# Designing a minibinder against a Limnobacter isomerase

A tryptophan stands on a helix of 5-carboxymethyl-2-hydroxymuconate Delta-isomerase from Limnobacter, our target. Around it lie a proline, a tyrosine, a lysine, a glutamine and a loop aspartate. A 63-residue minibinder meets this site mainly with its third helix. All structures and binding effects here are computed, not measured in a laboratory.

Target: MPHVTVEYSSNLSTLDVPWVLYKLNQCLVDLDIFQESDIKTRAYRADPFLIGLQDEAVEHAFFVVRVEMLSGRERAVKVQVGQALLRTLEVLRIGLPEVTTQLTVQVQEIEPEIYFKSYTTGD

Starting binder: MMTIEELVDAAAELMGVKKGELIKEIREGEDPEEAEQAVFRLSYYGYMSMEEAREKLDELAAQ

The predicted pose of the binder on its target:
């Protein structure tokens, strides 16, 4: 842990997604509360997608980050994680001109007793 | 196997910039974020470490 999942609307067609994932991982490393090699990020492009009922002339987009981490950390630490990731998205200026993009971060907890991990080697 | 030139061309294309602009950013360092991004893209798509990518870009910029 942690596992990080990005889901974004397909109209954000110019995103350098691998670079965004790198910056999210760098953010989590800099918090100094995770092992670097445990931070695993992935992204999914949402196509098709729909936002609201399309009653406005403004084009909309979304970029959603979900962080899954083991339970047992203080609430202040979980808030710190969510806020740091959101600020990273803001600094990256995720979005397009004339597109209203919603940036969201969600922190979810996983029970340690039902999270299982092992390793295989490349030998 | 891709040459250094081919990897830089690929990185520049994925970043939406010209190769000359990418090399200039590496050499002159006016925007450290863009320089790091170039190194990362070479590392990611070229299957090499960040250090190795940095060395290859420095070599190209010195030409």
């Amino acid at each position: 842990m942690p596992h990080v999942t990005v889901e974004y609307s397909s109209n954000l067609s110019t995103l350098d997604v691998p670079w965004v994932l790198y910056k999210l991982n760098q953010c989590l490393v800099d918090l100094d509360i995770f092992q670097e090699s445990d931070i695993k990020t992935r992204a999914y492009r949402a196509d098709p997608f729909l936002i609201g009922l399309q009653d406005e002339a403004v084009e909309h987009a979304f970029f959603v980050v979900r962080v899954e981490m083991l339970s047992g950390r203080e609430r202040a630490v979980k808030v710190q994680v969510g806020q740091a990731l959101l600020r990273t998205l803001e600094v990256l200026r995720i979005g397009l001109p004339e597109v209203t993009t919603q940036l969201t971060v969600q922190v979810q907890e996983i029970e340690p007793e039902i999270y299982f991990k092992s390793y295989t080697t490349g030998d | 196997m891709m040459t250094i030139e081919e990897l830089v061309d690929a990185a520049a294309e994925l970043m939406g910039v010209k190769k000359g602009e990418l090399i200039k950013e590496i050499r002159e360092g006016e925007d450290p974020e863009e320089a790091e991004q170039a190194v990362f893209r070479l590392s990611y798509y070229g299957y090499m470490s960040m250090e190795e990518a940095r060395e290859k870009l420095d070599e190209l910029a010195a030409q």

The target's site comprises D16, P18, W19, Y22, K23 and Q26. Each round mutates the reference, meaning the best binder so far.

Round 1. Binder Q37 hydrogen-bonds to target D16 and rests against W19, while binder Y45 grazes P18. Are Q37H and Y45L harmful or helpful to the complex? Result: helpful, by prediction, and both enter the reference. H37 keeps both contacts, and L45 has no lasting ones. Histidine may suit this spot by combining a hydrogen-bonding group with a flat ring, but neither mutation can be credited alone.

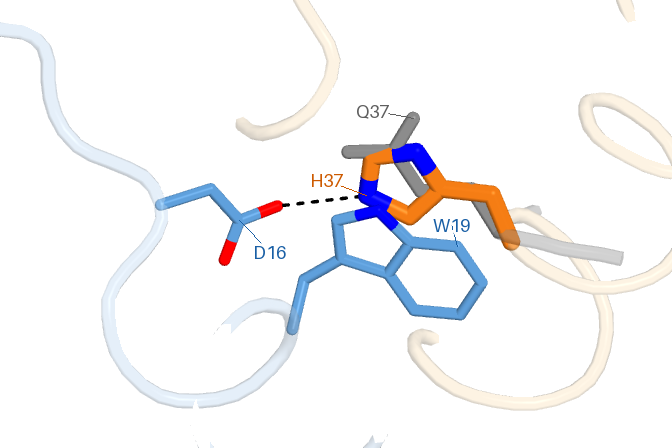
Q37H beside target D16 and W19, with the old side chain gray, the new one orange and target residues blue. In every panel, a dashed line is a polar contact in that particular model; the description keeps to bonds found in a majority of the models.

Round 2. Binder L14, on helix 1, brushes target D16. Binder E36 lies against W19 and Y22, hydrogen-bonds to Y22 and Q26, and forms a salt bridge with K23. Is binding lower or higher after L14N and E36Y? Result: predicted to be lower. N14 has no stable contact, and Y36 keeps the aromatic neighbors but loses Q26 and K23. The missing carboxylate is a plausible cause, though L14N may contribute.

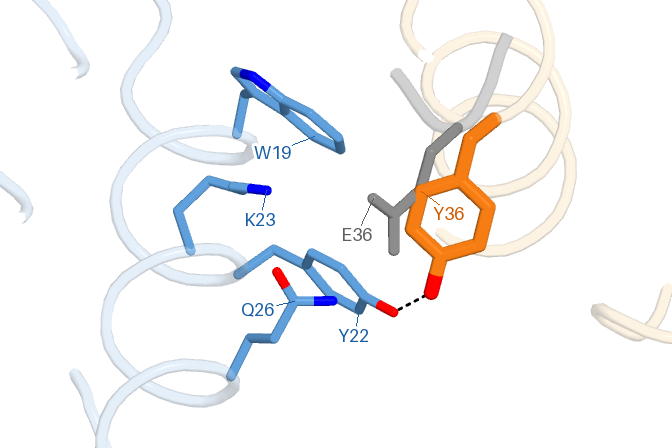
E36Y with target W19, Y22, K23 and Q26.

Round 3. Binder E33 touches target W19 and pairs with K23, while binder F40 nestles against P18, W19 and Y22. Are E33Q and F40H bad news? Result: yes, modelled binding suffers. Neutral Q33 loses the salt bridge and only skims W19, V91 and L92. H40 keeps its neighbors and H37 settles against D16, but binder E36 lets go of Y22. Either the lost charge or a more polar ring on a hydrophobic patch could be responsible.

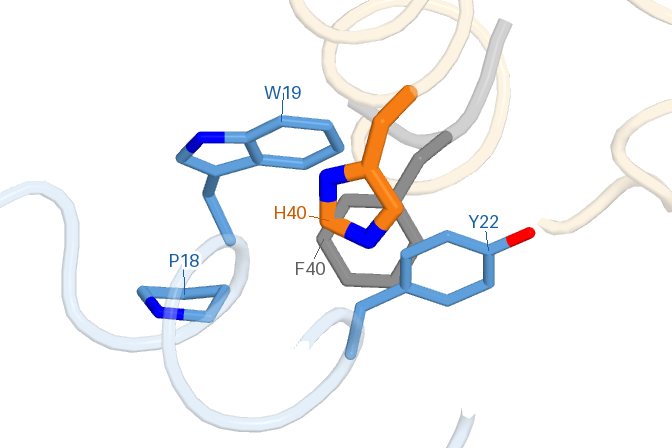
F40H with target P18, W19 and Y22.

Round 4. Binder R41 touches target D16 and P18, forming a salt bridge with the aspartate. Does R41N make a better binder than the reference? Result: yes, it is predicted to be better, and it is kept. N41 hydrogen-bonds to D16, while binder E36 loses its K23 salt bridge and binder M50 leaves Y22. The contacts alone do not explain the gain, though a short amide may be cheaper to hold in place than a flexible arginine.

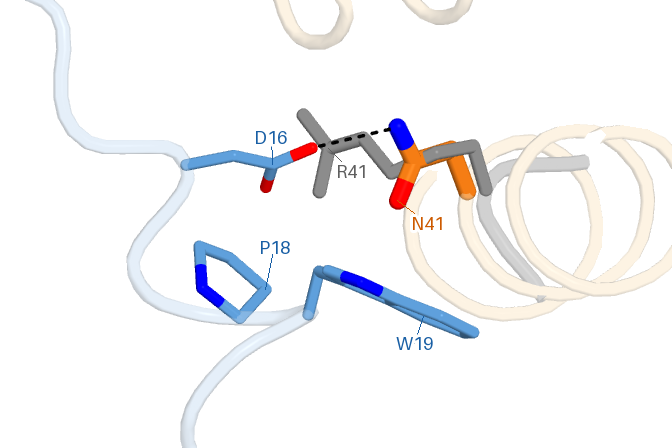
R41N with target D16, P18 and W19.

Round 5. Binder L14 sits at the fringe of target D16. Is the L14Y variant stronger or weaker than the reference? Result: weaker, as computed. Y14 presses against D16 and hydrogen-bonds to it, and binder E36 regains K23. Added contacts evidently guarantee nothing. Perhaps the large ring crowds an aspartate already served by binder H37 and N41.

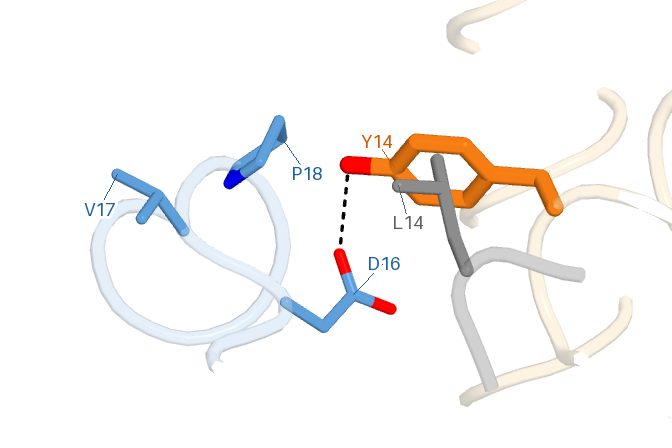
L14Y with target D16, V17 and P18.

Round 6. Binder E25, on helix 2, has no lasting contact with the target. Does E25I harm or help? Result: neither; the prediction is roughly neutral, and the reference stands. I25 also stays clear of the target, which probably explains why losing the charge matters so little.

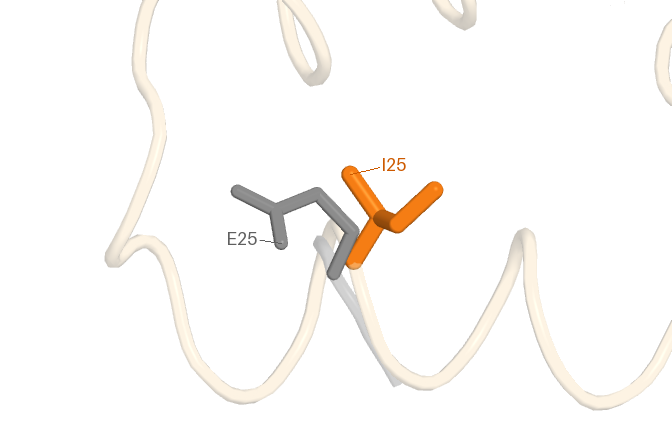
E25I, with no target residue close enough to draw.

Round 7. Binder L14 brushes target D16, and binder E33 engages W19 and K23. Does binding fall or rise with L14Y and E33G? Result: predicted binding falls sharply. Y14 leans on D16, G33 scarcely reaches W19, and binder E36 gains K23 but loses Y22. Since L14Y alone costs less, E33G probably adds damage. Glycine removes the charged side chain and tends to loosen helices.

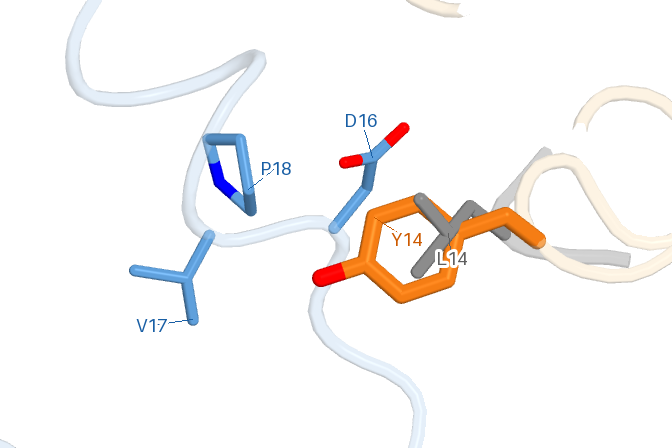
L14Y with target D16, V17 and P18.

Round 8. Binder H37 hydrogen-bonds to target D16 and lies against W19. Is H37V bad news? Result: yes, expected binding suffers badly. The model cannot place this variant reliably, so its contacts are unknown. Valine lacks the side-chain hydrogen bond that glutamine and histidine both offer, and its branched shape suits helices poorly, either of which could explain the drop.

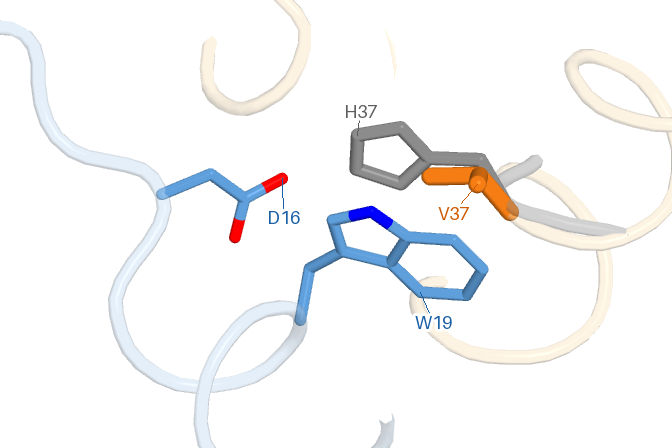
H37V laid onto the earlier design's pose, with target D16 and W19.

Round 9. Binder Y44 rests on target P18. Does Y44F give a better binder? Result: no, the two are on par in the prediction, and Y44 stays. F44 keeps the proline contact, suggesting that the ring does the work and the hydroxyl adds little.

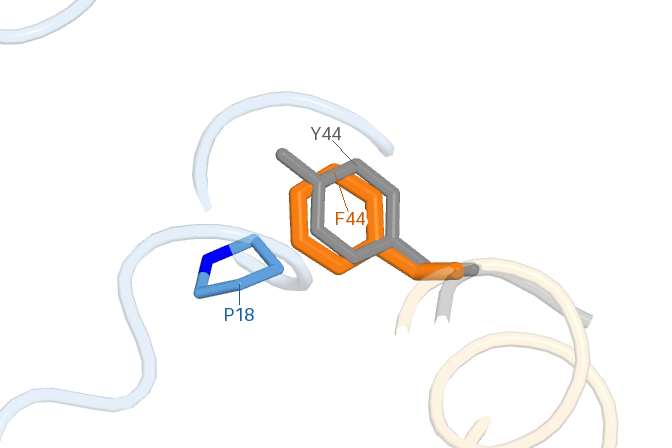
Y44F with target P18.

Round 10. Binder L14 and M15 each touch target D16 lightly. Is the variant with L14V and M15N stronger or weaker? Result: modelled as weaker. Both new residues still graze D16, and binder E36 recovers K23, so the contacts offer no explanation. Valine and asparagine both favor helices less than the residues they replace, which may unsettle helix 1.

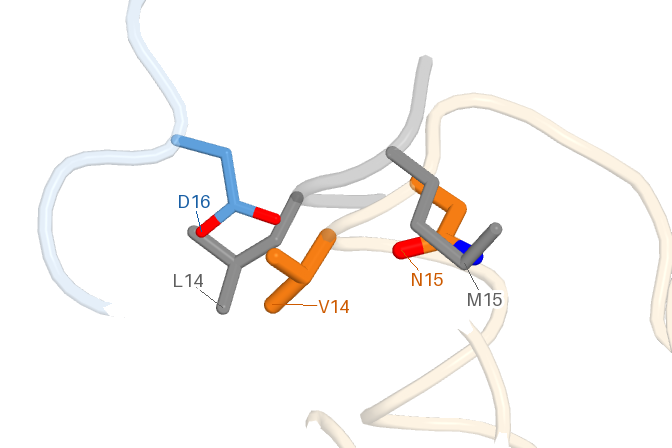
L14V and M15N with target D16.

Round 11. Binder E33 meets target W19 and K23, and binder Y44 covers P18. Are E33W and Y44N harmful or helpful? Result: very harmful, by prediction. W33 lies against K23, V91 and L92, giving up W19 and the salt bridge, although binder E36 now pairs with K23. N44 hardly reaches P18. Both ends of the contact strip change, so the blame cannot be divided.

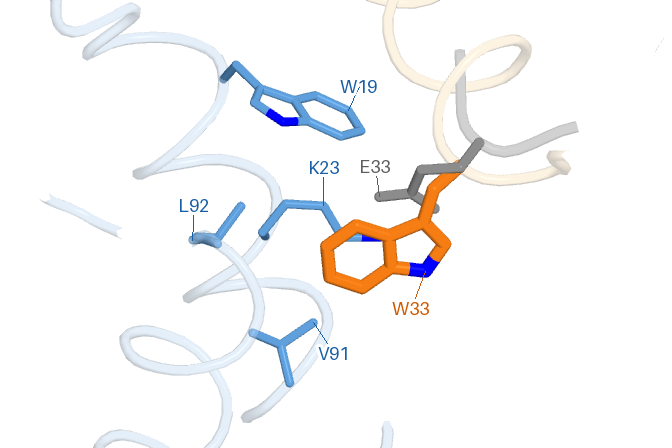
E33W with target W19, K23, V91 and L92.

Round 12. Binder L14 skims target D16, while binder E36 touches W19 and Y22 and hydrogen-bonds to Y22 and Q26. Is binding lower or higher after L14Y and E36K? Result: predicted to be much lower. No trustworthy arrangement of the complex emerges. The loss exceeds that of L14Y alone, plausibly because lysine cannot accept hydrogen bonds as glutamate does and brings positive charge near target K23.

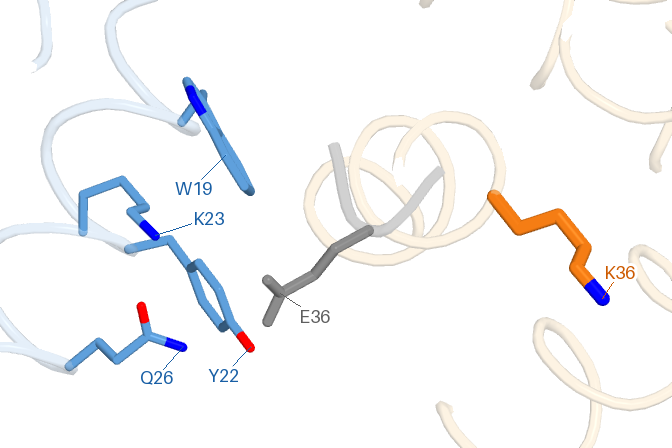
E36K laid onto the earlier design's pose, with target W19, Y22, K23 and Q26.

Round 13. Binder L14 makes only glancing contact with target D16. Is L14A bad news? Result: no, good news: computed binding rises, and A14 joins the reference. It still just brushes D16, but binder H37 now sits against that aspartate. A small, helix-friendly residue may leave the loop room to settle, which would fit the poorer showing of tyrosine and of the variants containing valine or asparagine here.

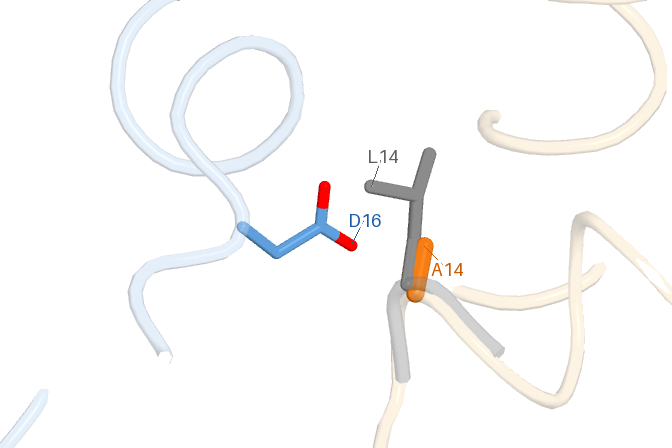
L14A with target D16.

Round 14. Binder F40 contacts target P18, W19 and Y22, and binder N41 hydrogen-bonds to D16. Do F40M and N41D make a better binder? Result: no, a far poorer one is predicted. The model finds no dependable placement. Methionine gives up the flat ring, and D41 would put a negative charge beside D16. Either could be costly.

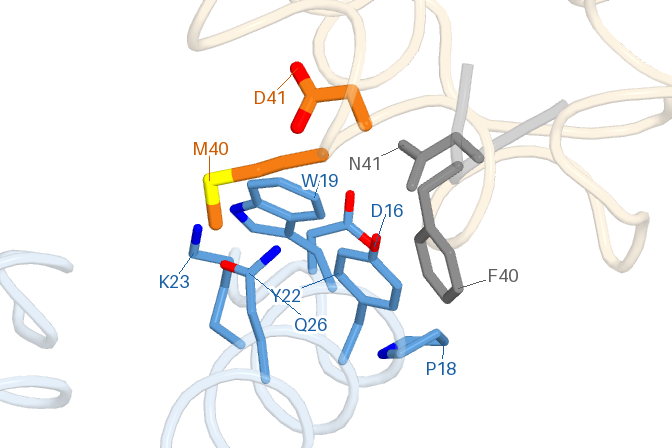
F40M and N41D laid onto the earlier design's pose, with target D16, P18, W19, Y22, K23 and Q26.

Round 15. Binder Y44 still rests on target P18, now in a reference carrying A14. Is Y44F stronger or weaker here? Result: neither; predicted binding is about level, and the reference is unchanged. F44 holds P18, while binder H37 sits less snugly against D16. Again the hydroxyl looks dispensable.

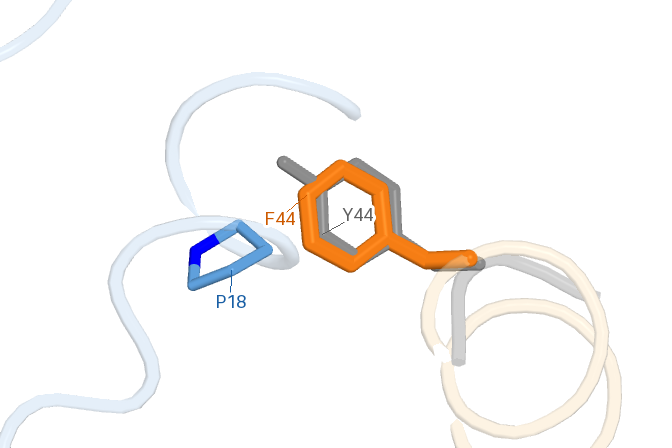
Y44F with target P18.

Round 16. Binder Y44 has target P18 as its one partner. Is Y44L harmful or helpful? Result: very harmful in the model, which cannot settle on a bound position. With phenylalanine tolerated and leucine not, hydrophobicity alone seems insufficient. Proline often stacks against aromatic faces, and leucine has none.

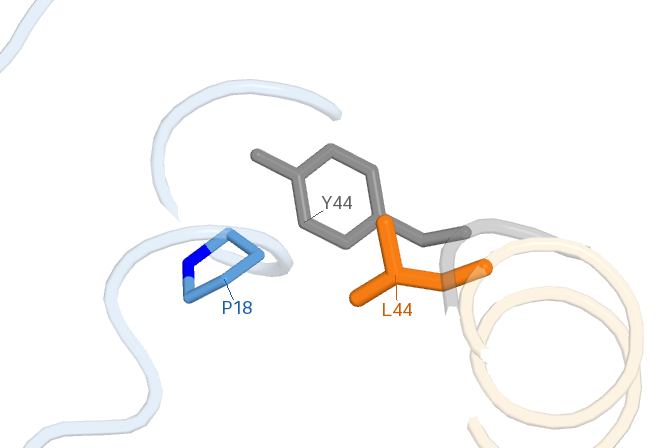
Y44L with target P18.

The best design is the reference from round 13, carrying L14A, Q37H, R41N and Y45L. It is predicted to bind far better than the starting binder, and its interface is modelled with confidence.

Final binder: MMTIEELVDAAAEAMGVKKGELIKEIREGEDPEEAEHAVFNLSYLGYMSMEEAREKLDELAAQ

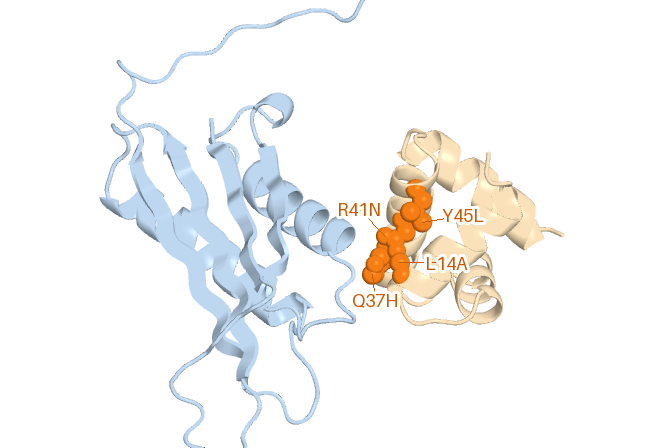
The final complex, with the target pale blue, the binder pale orange and side chains that differ from the start as orange spheres.

What does this target want? The predictions favor an interface carried by binder helix 3. Glutamates suit positions 33 and 36, where both touch target W19, the first pairs with K23, and the second hydrogen-bonds to Y22 and Q26. Aromatic rings suit the hydrophobic patch: phenylalanine at 40 against P18, W19 and Y22, and tyrosine or phenylalanine at 44 against P18. The evidence for 33, 36 and 40 comes from paired mutations, so it is less direct.

Around target D16, the predictions favor hydrogen-bond donors, histidine at binder position 37 and asparagine at 41, with a small alanine nearby at 14. They argue against tyrosine at 14, valine at 37 and leucine at 44 and, more tentatively, against removing either glutamate, replacing F40 or placing another acid beside D16.